The binder covers a patch on an enterobacterial NAD(P)H-dependent oxidoreductase where helices and loops form a hydrophobic center with a charged and polar rim. Its first helix lies across that center, and its second reaches the rim.

Target: MNKIIGLTGVMSTPSRTEGLVGHLTEAFVSQTGYEHSFINLKDFGESLPLAKTFTDLDQNARKRVDEIINADALIIGVPTWNAGYPGIFKHLFDLIPLDALVNKPVMLSATGGSDRHALMPEYQLRPLFTYLRTRVATTTLFATTNDFDGNQCSPEFENRMLRAVDELKALVH

Starting binder: MARKEPITETELSMLFFAVFYVQIQKAKLAAGELSDDQRRAVARYRRKARSLVRKLDQLDGPEVDILRAEAEAI

Modelled complex:
């Protein structure tokens, strides 16, 4: 059974980033028929921010890690905080051994307040996921409110999104 | 017999994760549904667990006993 997970790198809700991940995931699912679910960092619970190593994650947080490892593809979205991704998002990936996600198909996205940080997915997310040896879709996505307002995409952003969806589809084969 | 180096926190975390990884793949492994990458990862984590489990010999306790038994079973 083929499954994609939309992973949103925020602790707060509601968020425009959750909306973006939802939109990207639905676009992929509508074309592929994959099963899907969503994970927000808050779903890991309190053990995540407190963990020093993987052993400190409680059973609920380990279940979220299981879901990520067992997904056939991931769609990642983070807000831009202080010109980068949130520290807690990096922290999750510091708890997981580098070789647990080798060859995992991944699409990368971020939201931001302005186009000032439009290259953050390329400068920060891509190097992280390349280091983890995942298979990253070539097109990354960065959405301001003009690109995605929490519900609808601009036409230009939608075209870029569909390109990224096609690229992710090619990686899951 | 020669004194073994104590298991480090990093090694214990790796051993715990290796057991976790193999266990979550159990159903797909039994069904023949693992990808080539997943099969290689299971083999890799089994080797890591086998290599590290001996370092538990210098520790005692019910949690250690459980982890040792799990590591030996995968």
């Amino acid at each position: 059974m083929n499954k994609i997970i939309g992973l949103t790198g925020v602790m707060s809700t509601p968020s425009r980033t959750e909306g973006l991940v939802g939109h990207l995931t639905e676009a992929f699912v509508s074309q592929t028929g994959y099963e899907h679910s969503f994970i927000n960092l808050k779903d890991f619970g309190e053990s995540l921010p407190l963990a020093k190593t993987f052993t400190d994650l409680d059973q609920n947080a380990r279940k979220r890690v299981d879901e990520i490892i067992n997904a056939d593809a991931l769609i990642i979205g983070v807000p831009t905080w202080n010109a980068g991704y949130p520290g807690i998002f990096k922290h999750l990936f510091d708890l997981i051994p580098l070789d647990a996600l080798v060859n995992k198909p991944v699409m990368l996205s971020a939201t931001g307040g302005s186009d000032r940080h439009a290259l953050m997915p390329e400068y920060q997310l891509r190097p992280l996921f390349t280091y983890l040896r995942t298979r990253v879709a070539t097109t990354t996505l960065f959405a301001t409110t003009n690109d995605f307002d929490g519900n609808q995409c601009s036409p230009e952003f939608e075209n870029r999104m569909l390109r990224a969806v096609d690229e992710l589809k090619a990686l899951v084969h | 017999m020669a004194r073994k180096e104590p298991i480090t926190e990093t090694e214990l975390s790796m051993l715990f994760f290796a057991v976790f990884y193999v266990q979550i793949q159990k159903a797909k492994l039994a069904a023949g549904e693992l990808s080539d990458d997943q099969r290689r990862a299971v083999a890799r984590y089994r080797r890591k667990a086998r290599s590290l489990v001996r370092k538990l010999d210098q520790l005692d306790g019910p949690e250690v006993d459980i982890l040792r038994a799990e590591a030996e079973a995968i």

All structures and binding outcomes here come from modelling the two proteins together, so none is a measurement. Each design changes the template, meaning the best binder so far, and is compared with it.

## Design 1: F17->Y + Y45->W

The binder's F17 nestles among target residues F54, I69, I96, P97 and A100, while its Y45 hydrogen-bonds to the target's D99 and A100 backbone. The pair is predicted to diminish binding sharply, and no reliable complex emerges. A hydroxyl may suit the greasy pocket poorly, but the bulkier tryptophan could also be responsible.

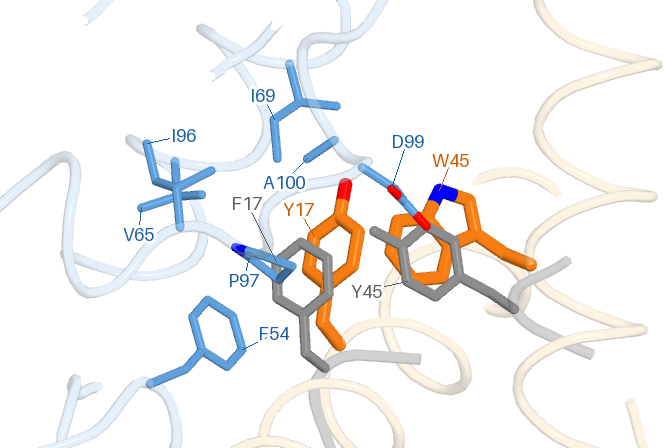
F17->Y + Y45->W near target F54, I69, P97 and D99, with old side chains gray, new ones orange and target residues blue. Each close-up shows one of several predicted models, with close polar atoms joined by dashes; some don't hold up in repeat predictions, and the text doesn't count them.

## Design 2: F16->W + K28->R

On the binder, F16 rests against the target's F54, T55 and R62, and K28 only grazes target N70. This design scores below the template, with an uncertain pose. The larger ring may fit badly, though the two effects cannot be separated.

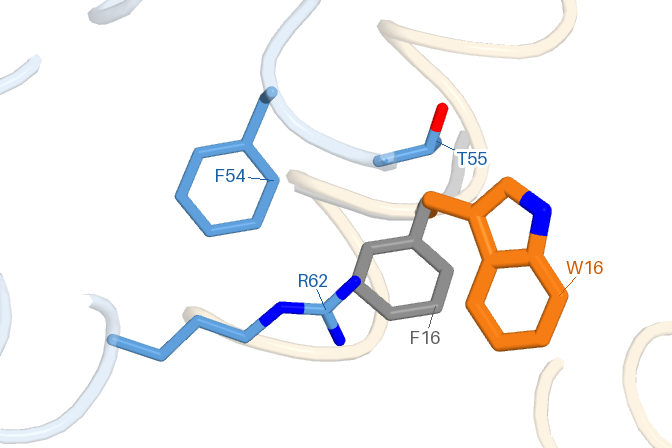
F16->W beside target F54, T55 and R62.

## Design 3: Q25->R

The binder's Q25 just brushes the target's I69 and N70. Predicted binding is greatly reduced, and the model cannot place the binder reliably. Such light contacts do not explain the loss.

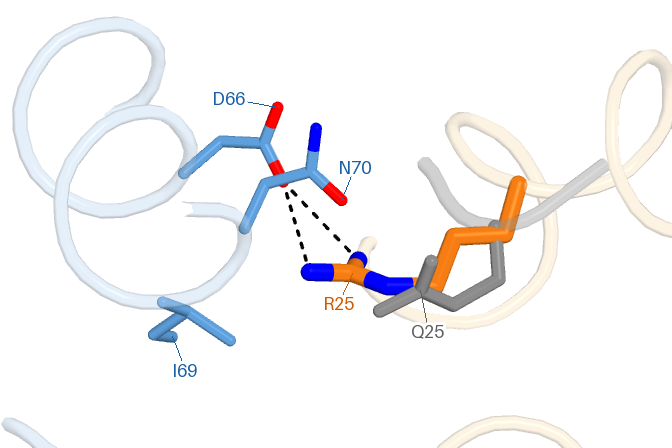
Q25->R beside target D66, I69 and N70.

## Design 4: F17->V + Q25->N + D37->Y

Besides pocket residue F17 and peripheral Q25, this alters binder D37, which hydrogen-bonds to target N103. The modelled interface deteriorates badly, leaving no dependable pose. Valine probably underfills the pocket, although any of the changes could contribute.

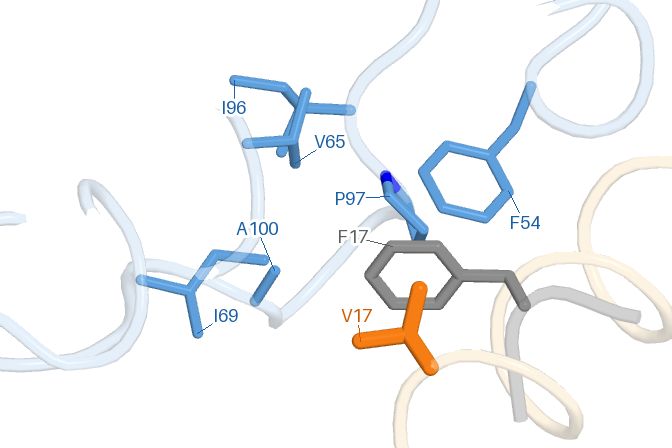
F17->V among target F54, I69, I96 and P97.

## Design 5: F17->L + D37->Y + R44->K

F17 and D37 change again, along with binder R44, which forms a salt bridge and a backbone hydrogen bond with target D99. The result scores far below the template and has no settled pose. Lysine keeps the charge, so losing the flat ring or the bond to target N103 seems the likelier cause.

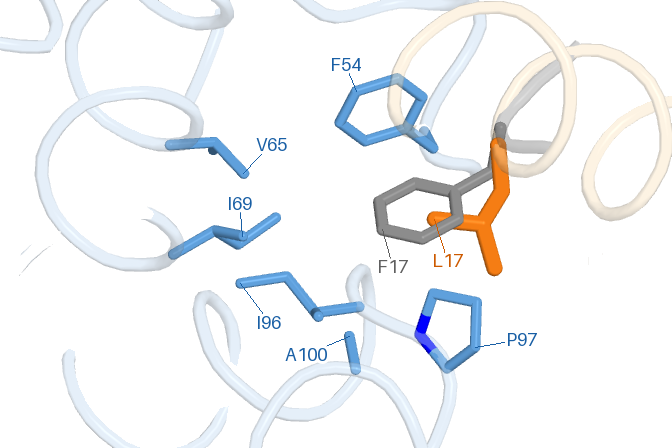
F17->L overlaid on the template's pose, near target F54, I69 and P97.

## Design 6: S13->A

The binder's S13 touches target T53 and hydrogen-bonds to the backbone of target F54. The change is predicted to boost binding, and this becomes the template. A13 keeps the T53 contact without the hydrogen bond. Alanine favors helices and is easier to bury than serine, which plausibly outweighs the lost bond.

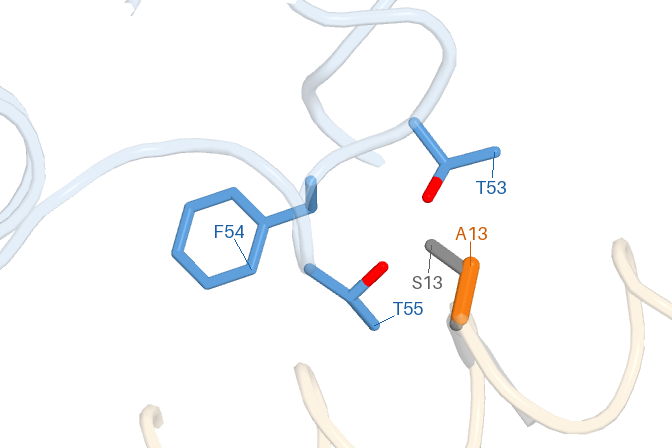
S13->A beside target T53, F54 and T55.

## Design 7: F17->L + Q25->R + R44->H

In this template, binder F17 fills the pocket, Q25 hydrogen-bonds to target N70, and R44 pairs with target D99. The variant is predicted to bind much more weakly, with no trustworthy pose. Leucine may fill the pocket less well, and a mostly neutral histidine is a poor salt-bridge partner.

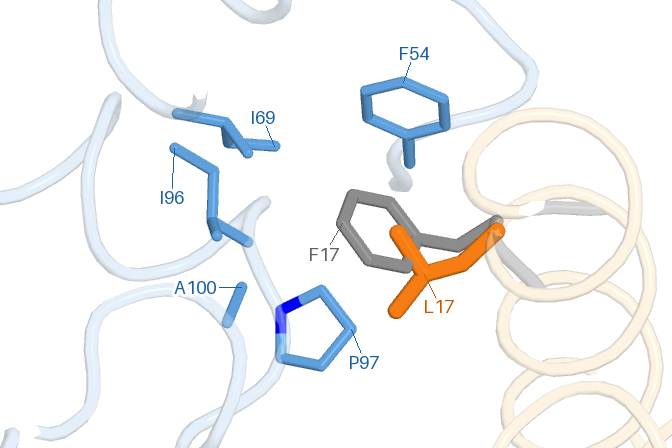
F17->L overlaid on the template's pose, near target F54, I96 and A100.

## Design 8: F16->D + Q25->R

The binder's F16 leans on target F54, T55 and R62, and Q25 has its bond to target N70. The modelled interface improves, and both changes carry forward.

D16 still touches the target's F54, but adds a hydrogen bond to T55 and a salt bridge with R62, suggesting that this rim suits a small acid. R25 hydrogen-bonds to the target's N70 and I69 backbone, despite the like charge of target K104 nearby. Binder R44 keeps only its salt bridge. Since Q25->R alone fared badly in the starting binder, its effect seems to depend on context, and neither change can take sole credit.

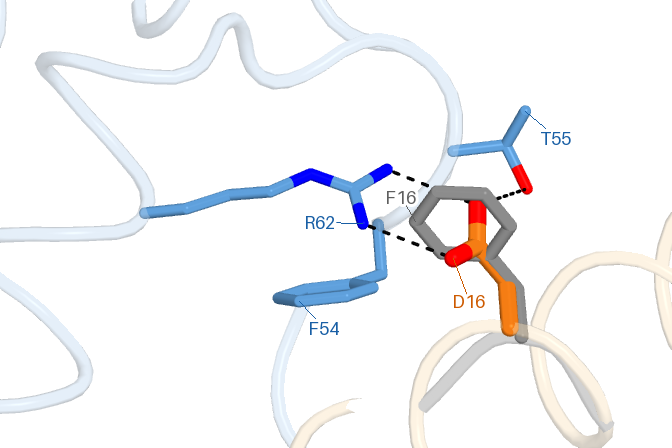
F16->D beside target F54, T55 and R62.

## Design 9: A13->N + F17->M + Y45->V

Binder A13 sits against target T53, F17 occupies the pocket, and Y45 hydrogen-bonds to target D99. Predicted binding drops steeply and the pose becomes unclear. Asparagine may crowd position 13, while both other changes remove rings from the interface.

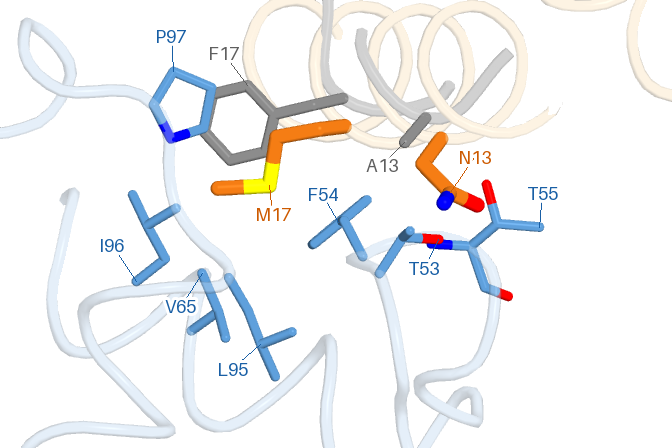
A13->N + F17->M overlaid on the template's pose, near target T53, F54, I96 and P97.

## Design 10: Y21->I

The binder's Y21 lies against target I69. This single change scores well below the template, without a convincing complex. Isoleucine is hydrophobic too, so the ring's reach and shape probably matter.

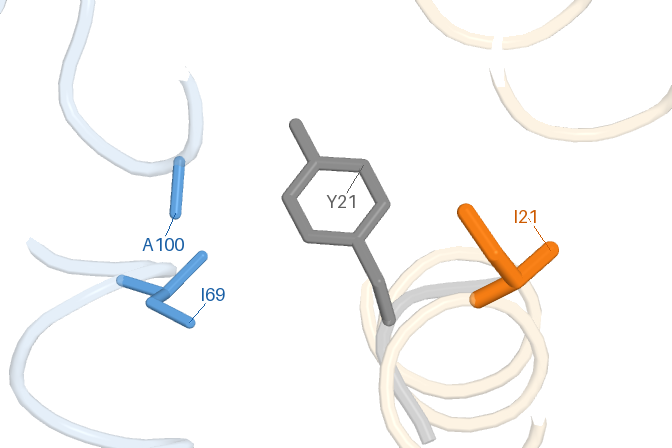
Y21->I overlaid on the template's pose, near target I69 and A100.

## Design 11: E9->N

Binder E9 rests on target T53. The change is predicted to diminish binding greatly, and no firm pose is found. The shorter, neutral asparagine is a poorer helix former, but one contact hardly explains so large an effect.

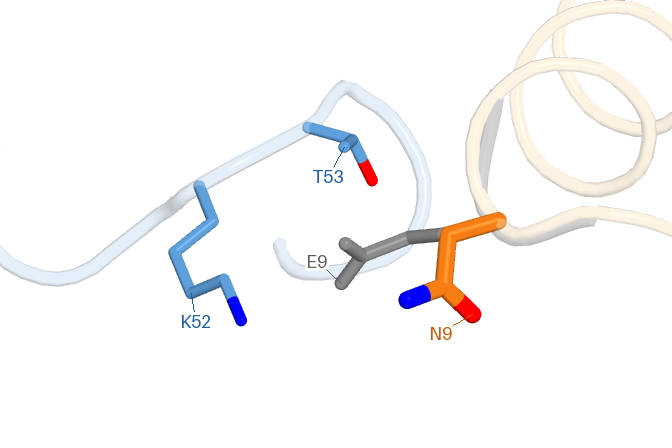
E9->N overlaid on the template's pose, near target K52 and T53.

## Design 12: I24->V + R44->K + Y45->F

The binder's I24 touches target D66 and I69, while R44 and Y45 both bond to target D99. The design is predicted to bind more tightly and becomes the template.

V24 gives up target I69 but keeps D66 and a backbone hydrogen bond to N70. K44 preserves the salt bridge, and F45 trades a hydrogen bond for packing against target P97 and D99. Elsewhere, binder Y21 reaches target A100, and binder K28 bonds to the target's N70 backbone and D72, while binder D37 loses its bond to target N103. The helices may be seating more snugly, though no change is tested alone.

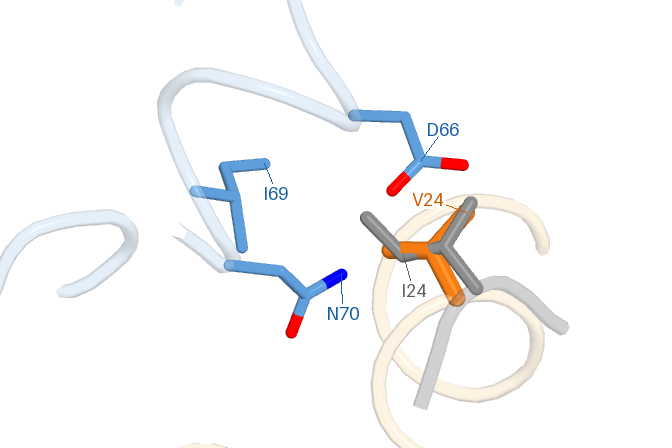
I24->V beside target D66, I69 and N70.

## Design 13: F17->V + K28->M

Binder F17 holds the pocket, and K28 now has a salt bridge with target D72. The modelled interface deteriorates severely, with no credible pose. Shrinking the pocket residue and removing that charge could each be costly.

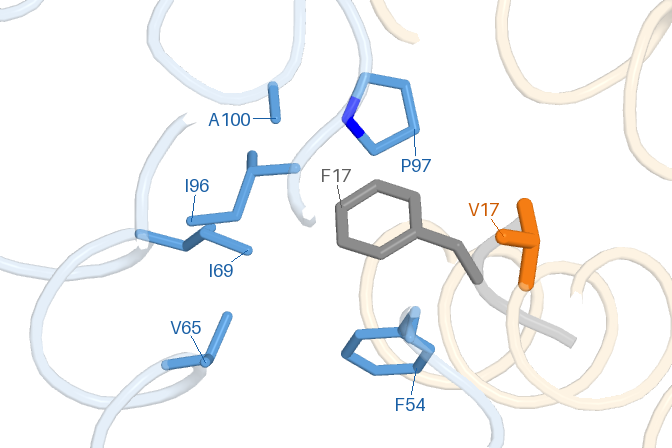
F17->V overlaid on the template's pose, near target F54, I69 and P97.

## Design 14: D16->E + V24->S

The binder's D16 engages target F54, T55 and R62, and V24 sits on target D66. Predicted binding is much reduced. E16 retains the R62 salt bridge but loses the T55 hydrogen bond and F54 contact, while S24 scarcely reaches D66. Binder F17 also slips off target I96. Charge alone is apparently not enough to keep the helix well seated.

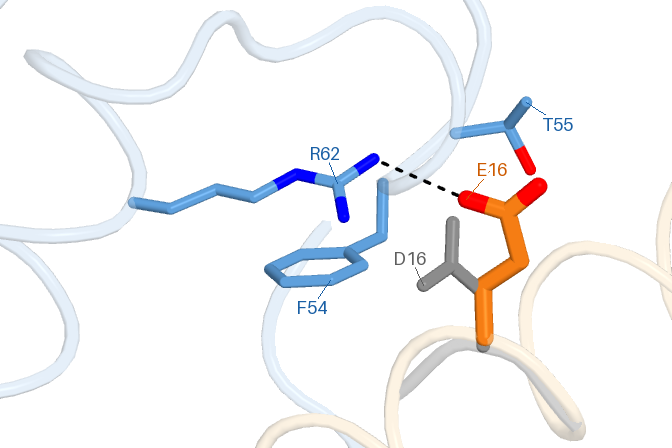
D16->E beside target F54, T55 and R62.

## Design 15: K4->H

Binder K4 lies in a loop with no lasting target contact. The variant scores far below the template. H4 makes no steady contact either, yet binder D16, F17 and F20 lose touch with target F54, I96 and V65, respectively, even as polar contacts form elsewhere. Looser central packing may account for the drop, but how this distant change would cause it is unclear.

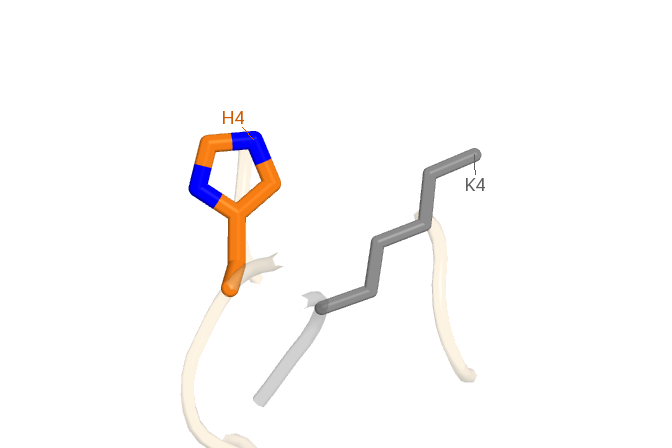
K4->H, with no target residue close enough to show.

## Design 16: A13->L + R25->Y + F45->Y

Binder A13 touches target T53, R25 bonds to target I69 and N70, and F45 lies on target P97 and D99. This combination is predicted to bind far more weakly, and its placement is uncertain. Leucine may be too large at 13, and tyrosine is unlikely to reproduce arginine's bonds.

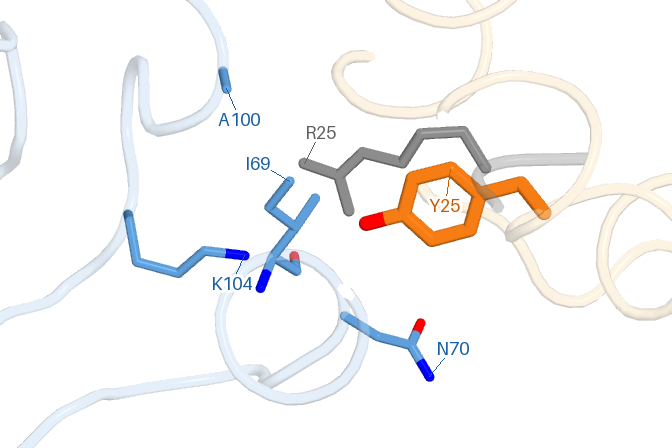
R25->Y near target I69, N70, A100 and K104.

## Design 17: E9->R + F17->Y + F20->Y

Binder E9 contacts target T53, F17 fills the pocket, and F20 spans target F54, R62, V65 and D66. Together the changes are predicted to diminish binding heavily, leaving no clear pose. Burying extra hydroxyls is one plausible cost, and reversing the charge at 9 is another.

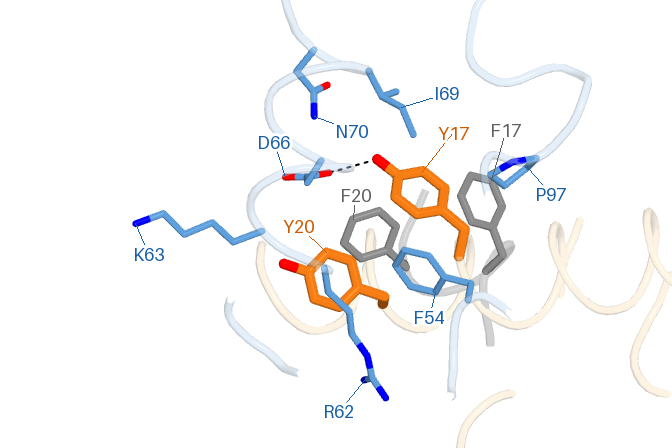
F17->Y + F20->Y near target F54, R62, D66, I69 and P97.

## Design 18: T10->S

The binder's T10 has no persistent target contact. Predicted binding is essentially unchanged, so the template stays. S10 also stays clear of the target, as fits a mild swap outside the interface.

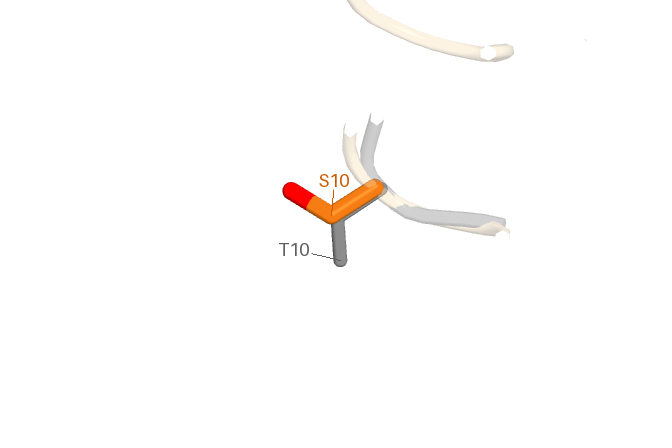
T10->S, with no target residue within drawing range.

## What the predictions favor

The best binder is design 12, carrying S13->A + F16->D + I24->V + Q25->R + R44->K + Y45->F. It scores far above the start, with a confidently modelled interface.

Final binder: MARKEPITETELAMLDFAVFYVQVRKAKLAAGELSDDQRRAVAKFRRKARSLVRKLDQLDGPEVDILRAEAEAI

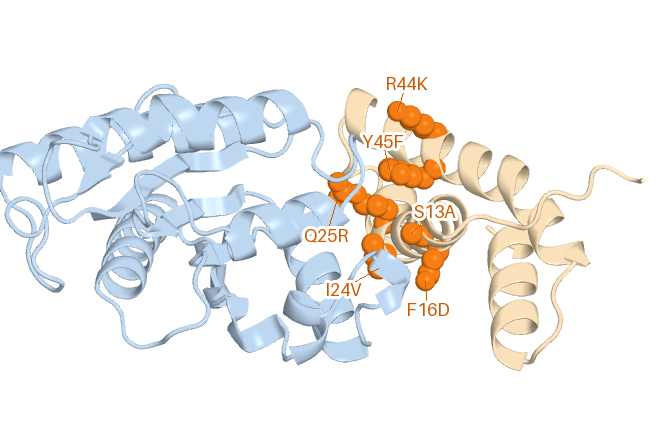
The final complex, with the target pale blue, the binder pale orange and side chains that differ from the start as orange spheres.

The predictions favor an aromatic core of binder F17, F20 and Y21 over the target's F54, V65, I69, I96, P97 and A100, with F45 alongside target P97. Every design replacing F17 scores far lower, although it is never changed alone. Alanine suits binder position 13 against target T53, and valine fits at 24 against target D66.

At the rim, the predictions favor matched charges and hydrogen bonds: binder D16 for target T55 and R62, R25 for the target's I69 backbone and N70, K28 for target D72, and K44 for target D99. Most of this support comes from combined changes, and R25 seems to need the right surroundings.

The models argue against shrinking the core rings, adding hydroxyls to F17 and F20, or enlarging position 13. Binder E9 and K4 are also best kept, since even these peripheral positions bring large predicted losses when changed.